# Side-chain changes in a nanobody against an SMI1/KNR4 family protein

The target was an SMI1/KNR4 family protein from Pseudoteredinibacter: MALNEDFEEVLEALQEIAERVPVPLDLPEHDDLVDIEEAILLPIPPIYRDFLLHASDLIIGSLEPATAADPSSHSYLADMAPEAWQRGLSRELLPICPCPEGYYAVNQDDEIVLWHFDGNTEEAAESIWHWARDIWANS

The starting nanobody, numbered sequentially along its chain, was: QVQLQESGGGLVQPGGSLRLSCAASGSSIALLIVGWYRQAPGKQREPVAISDILYPDEYAEPVKGRFTISRDNAQNKVYLQMNSLKPEDTAVYYCWLLNPATGEESWGQGTQVTVSS

Backbone model:
Amino acid sequence: MALNEDFEEVLEALQEIAERVPVPLDLPEHDDLVDIEEAILLPIPPIYRDFLLHASDLIIGSLEPATAADPSSHSYLADMAPEAWQRGLSRELLPICPCPEGYYAVNQDDEIVLWHFDGNTEEAAESIWHWARDIWANS
Amino acid sequence: QVQLQESGGGLVQPGGSLRLSCAASGSSIALLIVGWYRQAPGKQREPVAISDILYPDEYAEPVKGRFTISRDNAQNKVYLQMNSLKPEDTAVYYCWLLNPATGEESWGQGTQVTVSS
């Protein structure tokens, strides 16, 4: 066990810096994630499921990660993923967040890459929780 | 831009305990790597304890089992509980923060800990 598996500490830290908004976002339930997996025909990695279930209601900085509770949201994962793939993101990658240069995405080893619209891909973070601490929190 | 102020140092006998406190202002420490360093007379500053919320706390070998780092993000404070103190622990103790995204460090002014009989 190389990483602290208790994401509660990083989640609490993110919650402390998140903006308070008049109409808060909702968190998904497990069935919402099943609906998304069925729509995109790809399993959501367990660590990304935990992020969606616990942190996808947070508003932090300028980046807007995928959400899973509201199918009409512009950030809904089942819409975001096909759009990213249509733009050229590899089908082996599942997007987590659009940005001006392209998409942050999770690979099969739970690492986060930044895929650029120009076709380049670079390492971005060791996990979605590292991405949240280092990139999302500072956006 | 984060400003740090340590307190809680002092004179203590061997085997005693002290609790150091570090108050941070200017920005939240919630997502920062926090720690304590110390510098004994004539020696280089060395890490004592480091807390990163994505990893287990880390301690220098001489202090393992005796020192405990903790933080209170709501009060924006970092602590070092020092038990079973030895004369070798005599040093100026510095609070330290690192922003893992930017590499920016912040240091306190230091608080003196003296362990002597």

All structures here were computer models of the two proteins together, and all binding outcomes were predicted from them rather than measured.

Mutant 1 put arginine in place of Ile53 and glycine in place of Tyr55, both in the binder's CDR2 loop. Ile53 had rested against the target's Glu9 and Val10, while Tyr55 had touched its Leu3 and hydrogen-bonded to Glu126 and His130. Predicted affinity decreased sharply from the starting design, which remained the reference. The mutant could not be placed confidently, perhaps because both nonpolar packing and hydrogen bonds had been removed.

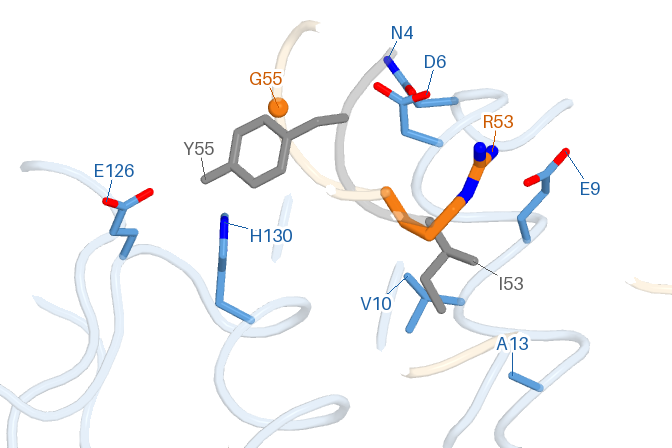
Arginine for Ile53 and glycine for Tyr55 near target Glu9, Val10, Glu126 and His130, with old side chains gray, new ones orange and target residues blue. Throughout, dashed lines are the polar contacts of just the one model drawn; only those that persist from model to model count as bonds in the text.

Mutant 2 had glutamate in place of Asp52, the CDR2 residue that formed a salt bridge with the target's Arg133. The result was a large predicted loss, with no reliable binding arrangement. Glutamate keeps the charge but is one carbon longer, so the bridge probably depended on the acid's exact reach.

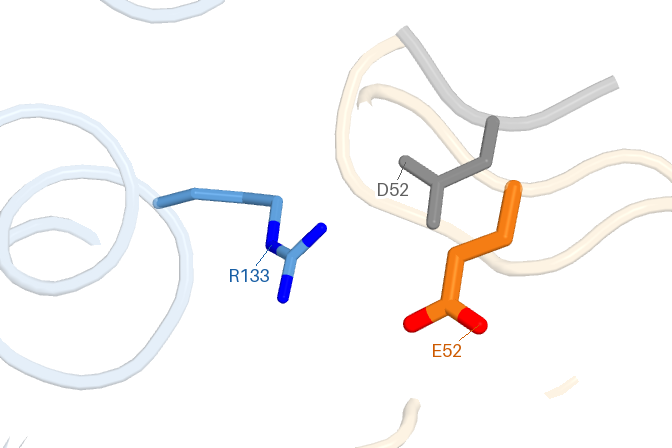
Glutamate for Asp52, beside target Arg133.

Mutant 3 changed CDR3, with tyrosine in place of Pro100 and serine in place of Ala101. Both old residues had touched the target's Asp134, and the proline also met Arg133. Predicted affinity decreased, and the binding position became uncertain. Losing the rigid proline may have loosened the loop, though the serine could also have contributed.

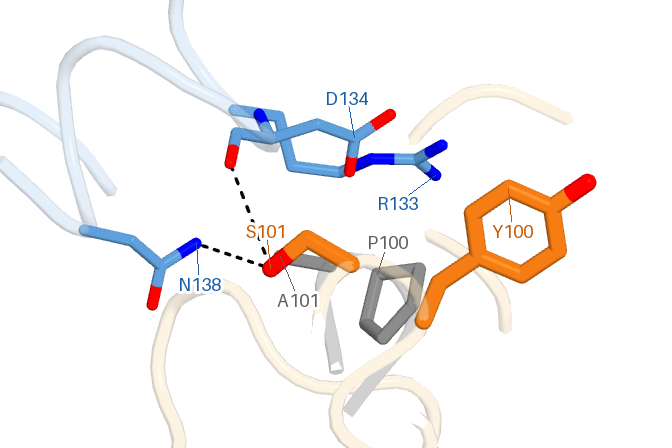
Tyrosine for Pro100 and serine for Ala101, with target Arg133, Asp134 and Asn138.

Mutant 4 carried phenylalanine in place of Leu31 in CDR1 and isoleucine in place of Leu54 in CDR2. Both leucines had spanned target helices: Leu31 met Ala13, Ile17 and Arg133, and Leu54 met Val10, Trp129, His130 and Arg133, with a backbone hydrogen bond to Asn4. A large predicted loss followed, without a trustworthy complex. Both replacements were hydrophobic, which suggested that shape mattered too.

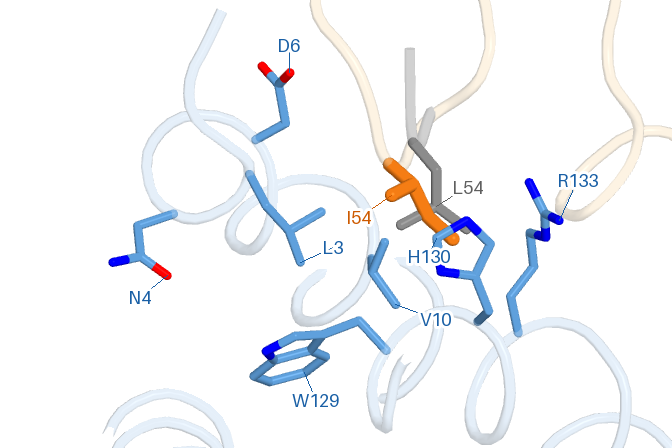
Isoleucine for Leu54, among target Asn4, Val10, Trp129, His130 and Arg133.

Mutant 5 combined isoleucine in place of Leu31, threonine in place of Ile53 and tryptophan in place of Tyr55. The first two positions had covered the target helix from Glu9 to Ile17, and the tyrosine had bonded to Glu126 and His130. Predicted affinity decreased steeply. No dependable contacts emerged, but altered branching, added polarity and the missing tyrosine hydroxyl were all plausible costs.

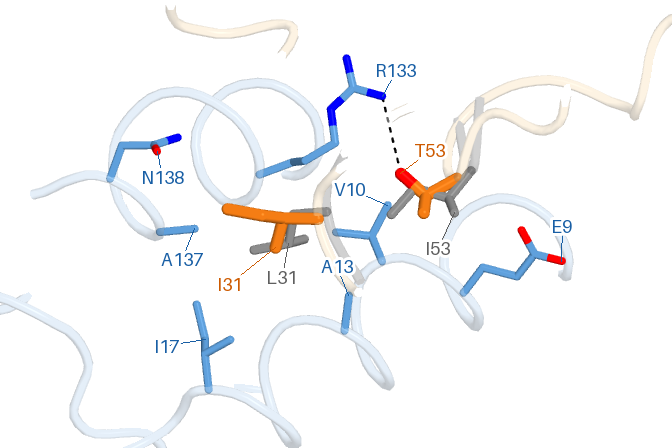
Isoleucine for Leu31 and threonine for Ile53, near target Glu9, Val10, Ala13, Ile17 and Arg133.

Mutant 6 put phenylalanine in place of Leu31, which had touched target Ala13, Ile17 and Arg133, and proline in place of Tyr55, the partner of target Glu126 and His130. The predicted loss was large and the docking unresolved. Proline cannot make tyrosine's hydrogen bonds and may have distorted CDR2, while the phenylalanine may have crowded its site.

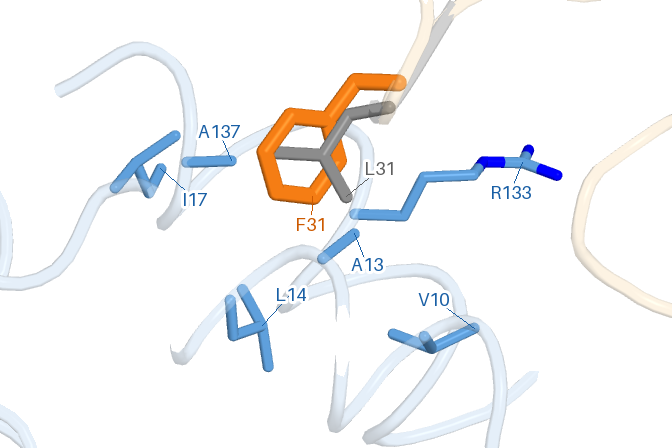
Phenylalanine for Leu31, with target Ala13, Ile17, Arg133 and Ala137.

Mutant 7 had glycine in place of Asp52 and phenylalanine in place of Leu54. The aspartate had paired with target Arg133, and the leucine had sat among Val10, Trp129, His130 and Arg133. Predicted affinity decreased greatly, leaving no convincing placement. Removal of the salt bridge was a likely cause, given how sensitive position 52 had been in mutant 2.

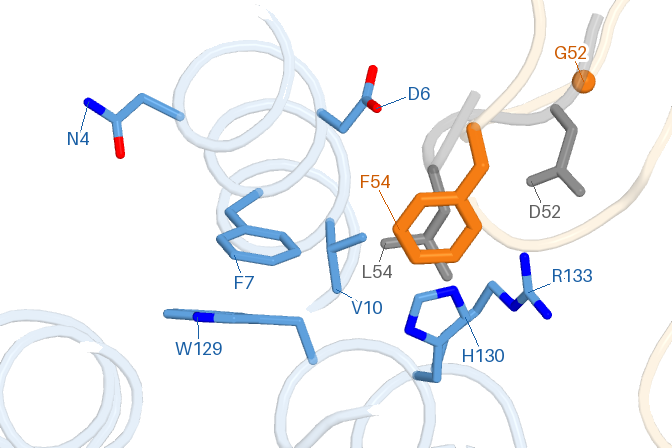
Glycine for Asp52 and phenylalanine for Leu54, near target Phe7, Val10, Trp129, His130 and Arg133.

Mutant 8 introduced glutamate in place of Leu31, leucine in place of Ile53 and lysine in place of Tyr55. Their target contacts had included Ile17, Val10 and His130, respectively. This brought a large predicted loss and an unsettled complex. A charge in Leu31's largely nonpolar site was probably unfavorable, although the three effects could not be separated.

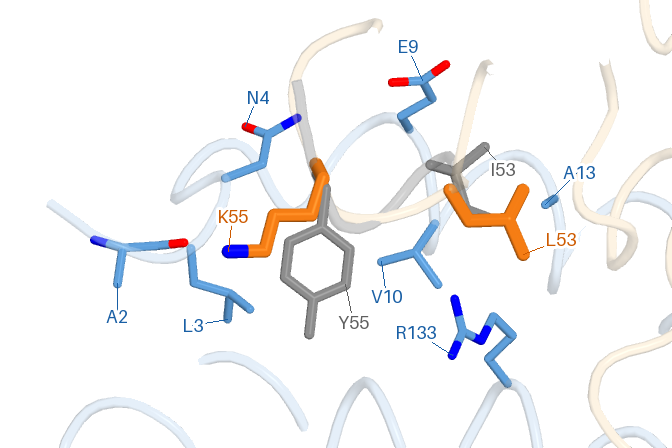
Leucine for Ile53 and lysine for Tyr55, overlaid on the reference pose near target Leu3, Glu9 and Val10.

Mutant 9 made one change, phenylalanine in place of Ile53, which had leaned on the target's Glu9 and Val10. Predicted affinity decreased sharply. The model gave no firm placement, but an aromatic ring may have been too bulky against this stretch of helix.

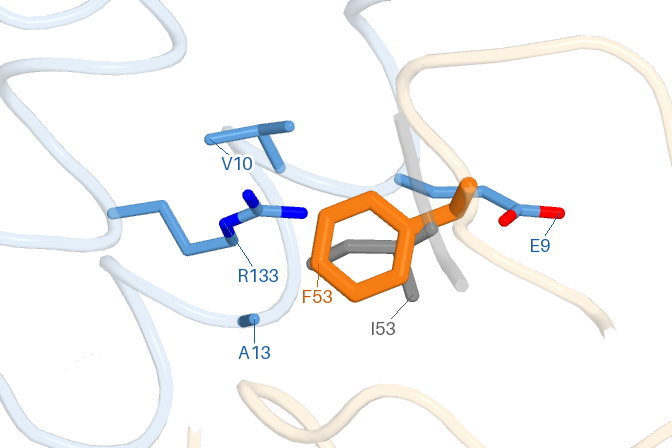
Phenylalanine for Ile53, beside target Glu9, Val10, Ala13 and Arg133.

Mutant 10 put valine in place of Ala30, a CDR1 residue in contact with the target's Ala13. It produced a large predicted gain and became the reference. Val30 still touched Ala13, while binder Leu31 exchanged its contact with Ala13 for one with Ala137. Two extra methyl groups may have improved the fit, though these modest contact differences did not explain the size of the gain.

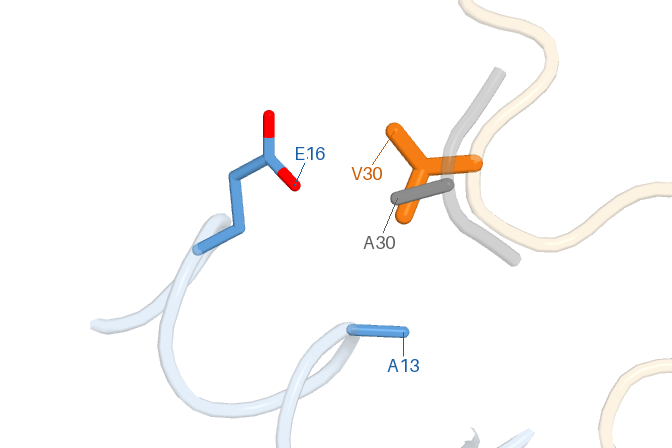
Valine for Ala30, near target Ala13 and Glu16.

Mutant 11 added valine in place of Ile29, phenylalanine in place of Leu54 and glycine in place of Ala101. Ile29 in CDR1 had made no lasting contact, Leu54 had met target Val10, Trp129, His130 and Arg133, and Ala101 had touched Asp134. Predicted affinity increased, and all three changes entered the reference. Phe54 kept those four partners and also reached target Phe7, while Val29 stayed off the interface and Gly101 only grazed it. Elsewhere, binder Val30 gained Glu9 and Ile53 gained Asp6, but Ile53 and Pro100 lost Arg133. The ring plausibly suited its aromatic neighbors, though it was never tested alone. Its acceptance here also pointed toward the loss of Asp52 as the trouble in mutant 7.

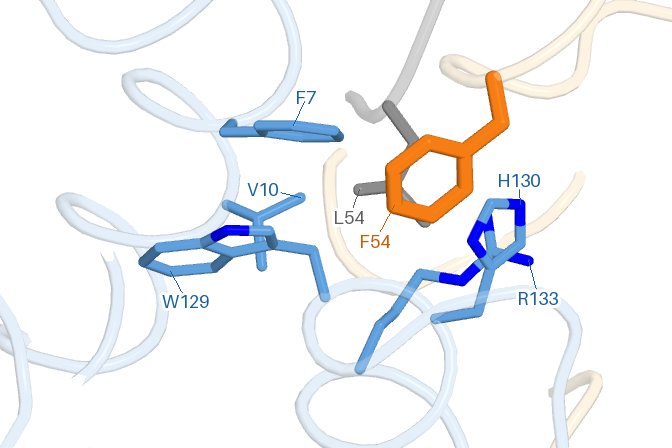
Phenylalanine for Leu54, among target Phe7, Val10, Trp129, His130 and Arg133.

Mutant 12 had serine in place of Leu31, methionine in place of Phe54 and phenylalanine in place of Gly101. On the target, Leu31 had touched Ala13, Arg133 and Ala137, Phe54 had occupied the site around Phe7 and Trp129, and Gly101 had brushed Asp134 and Asn138. The predicted loss was large. The binder shifted, with Ser31 only skimming Glu9, Met54 missing Phe7, and Phe101 settling on Val10, Ala13, Leu14 and Arg133. Binder Tyr55 also traded its bond to Glu126 for one to Asp134. The new ring may have claimed space vacated by Leu31, pulling the loops out of position.

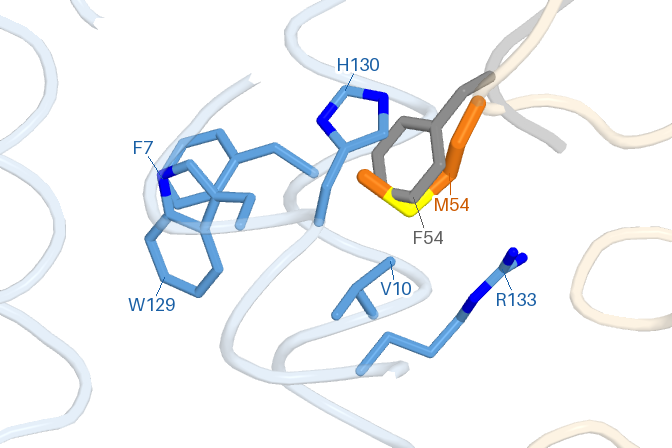
Methionine for Phe54, with target Phe7, Val10, Trp129, His130 and Arg133.

Mutant 13 put tyrosine in place of Leu31 and alanine in place of Phe54. Both old residues had touched target Arg133, with the leucine also reaching Ala13 and the phenylalanine Trp129. Predicted affinity decreased greatly, and no credible arrangement emerged. Tyrosine may have overfilled one site while alanine left the other mostly empty.

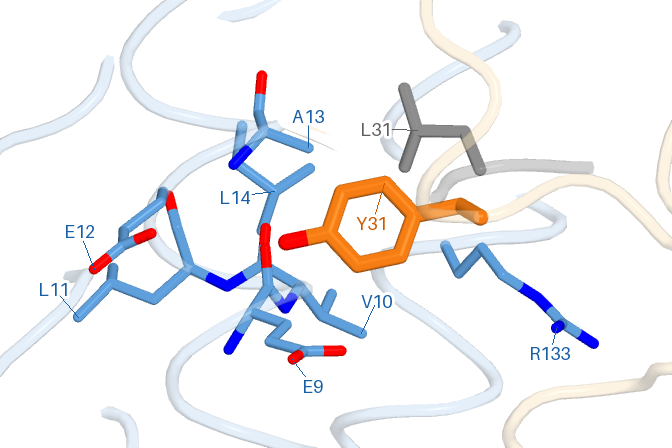
Tyrosine for Leu31, overlaid on the reference pose near target Val10, Ala13, Leu14 and Arg133.

Mutant 14 carried only threonine in place of Gly101, which had lightly touched the target's Asp134 and Asn138. A large predicted loss resulted. Yet Thr101 hydrogen-bonded to Asn138 and the backbone of Asp134, while binder Thr102 lost its contact with Asn138. The contacts alone did not explain the loss; the loop may have needed a smaller or more flexible residue.

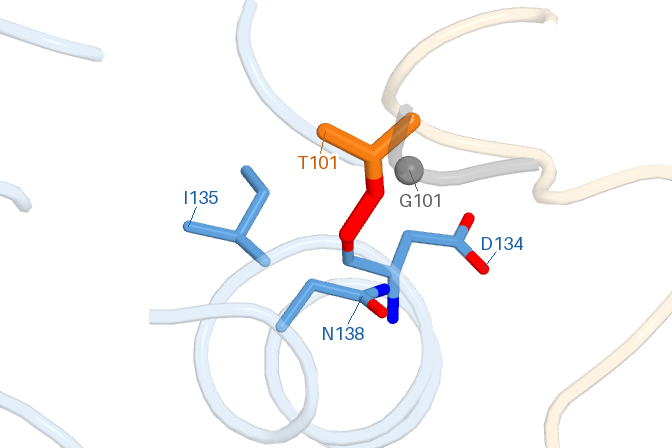
Threonine for Gly101, beside target Asp134, Ile135 and Asn138.

Mutant 15 had proline in place of Ser28 in CDR1 and lysine in place of Gly103 in CDR3. The serine had just grazed target Ala13, and the glycine had made no consistent contact. Predicted affinity increased, and both changes were kept. Pro28 lay against Ala13 and Ile17, binder Leu31 regained Ile17, and Pro100 regained Arg133. Lys103 found no steady partner, so nonpolar packing by proline was the more visible explanation, though neither change was isolated.

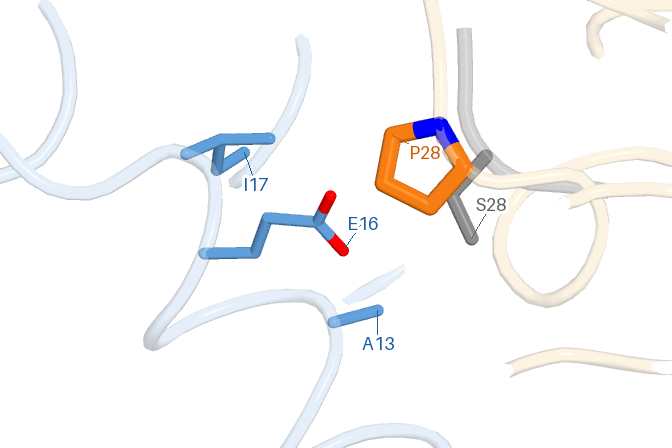
Proline for Ser28, near target Ala13, Glu16 and Ile17.

Mutant 15 was the best design overall, with a confidently modeled interface and a large predicted gain over the start. It carried Pro28, Val29, Val30, Phe54, Gly101 and Lys103: QVQLQESGGGLVQPGGSLRLSCAASGSPVVLLIVGWYRQAPGKQREPVAISDIFYPDEYAEPVKGRFTISRDNAQNKVYLQMNSLKPEDTAVYYCWLLNPGTKEESWGQGTQVTVSS

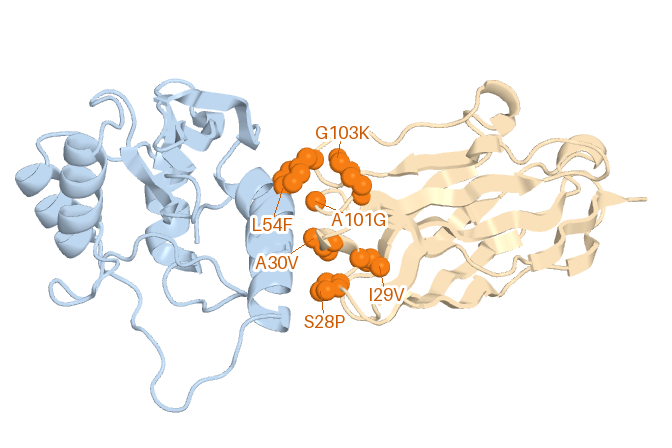
The whole final complex, with the target pale blue, the binder pale orange and side chains that differ from the start as orange spheres.

The predictions favored a binder that covered the target's helices with closely fitted nonpolar side chains. That meant Pro28, Val30 and Leu31 around target Ala13 and Ile17, Ile53 against Asp6 and Glu9, and Phe54 among Phe7, Val10, Trp129 and His130. Of the changes kept, only Val30 was supported by a single-change mutant. Polar contacts completed the interface, pairing binder Asp52 with Arg133, Tyr55 with Glu126, Asn99 with Asn138 and framework Asn73 with Glu9. In CDR3, the favored arrangement was Pro100 against target Arg133 and Asp134, followed by a very small residue.

The predictions argued most directly against a longer acid at binder position 52, an aromatic ring at 53 and threonine at 101, despite its added hydrogen bonds. Every mutant that replaced Leu31 or Tyr55 also lost predicted affinity, though always alongside other changes, so keeping both was the safer choice.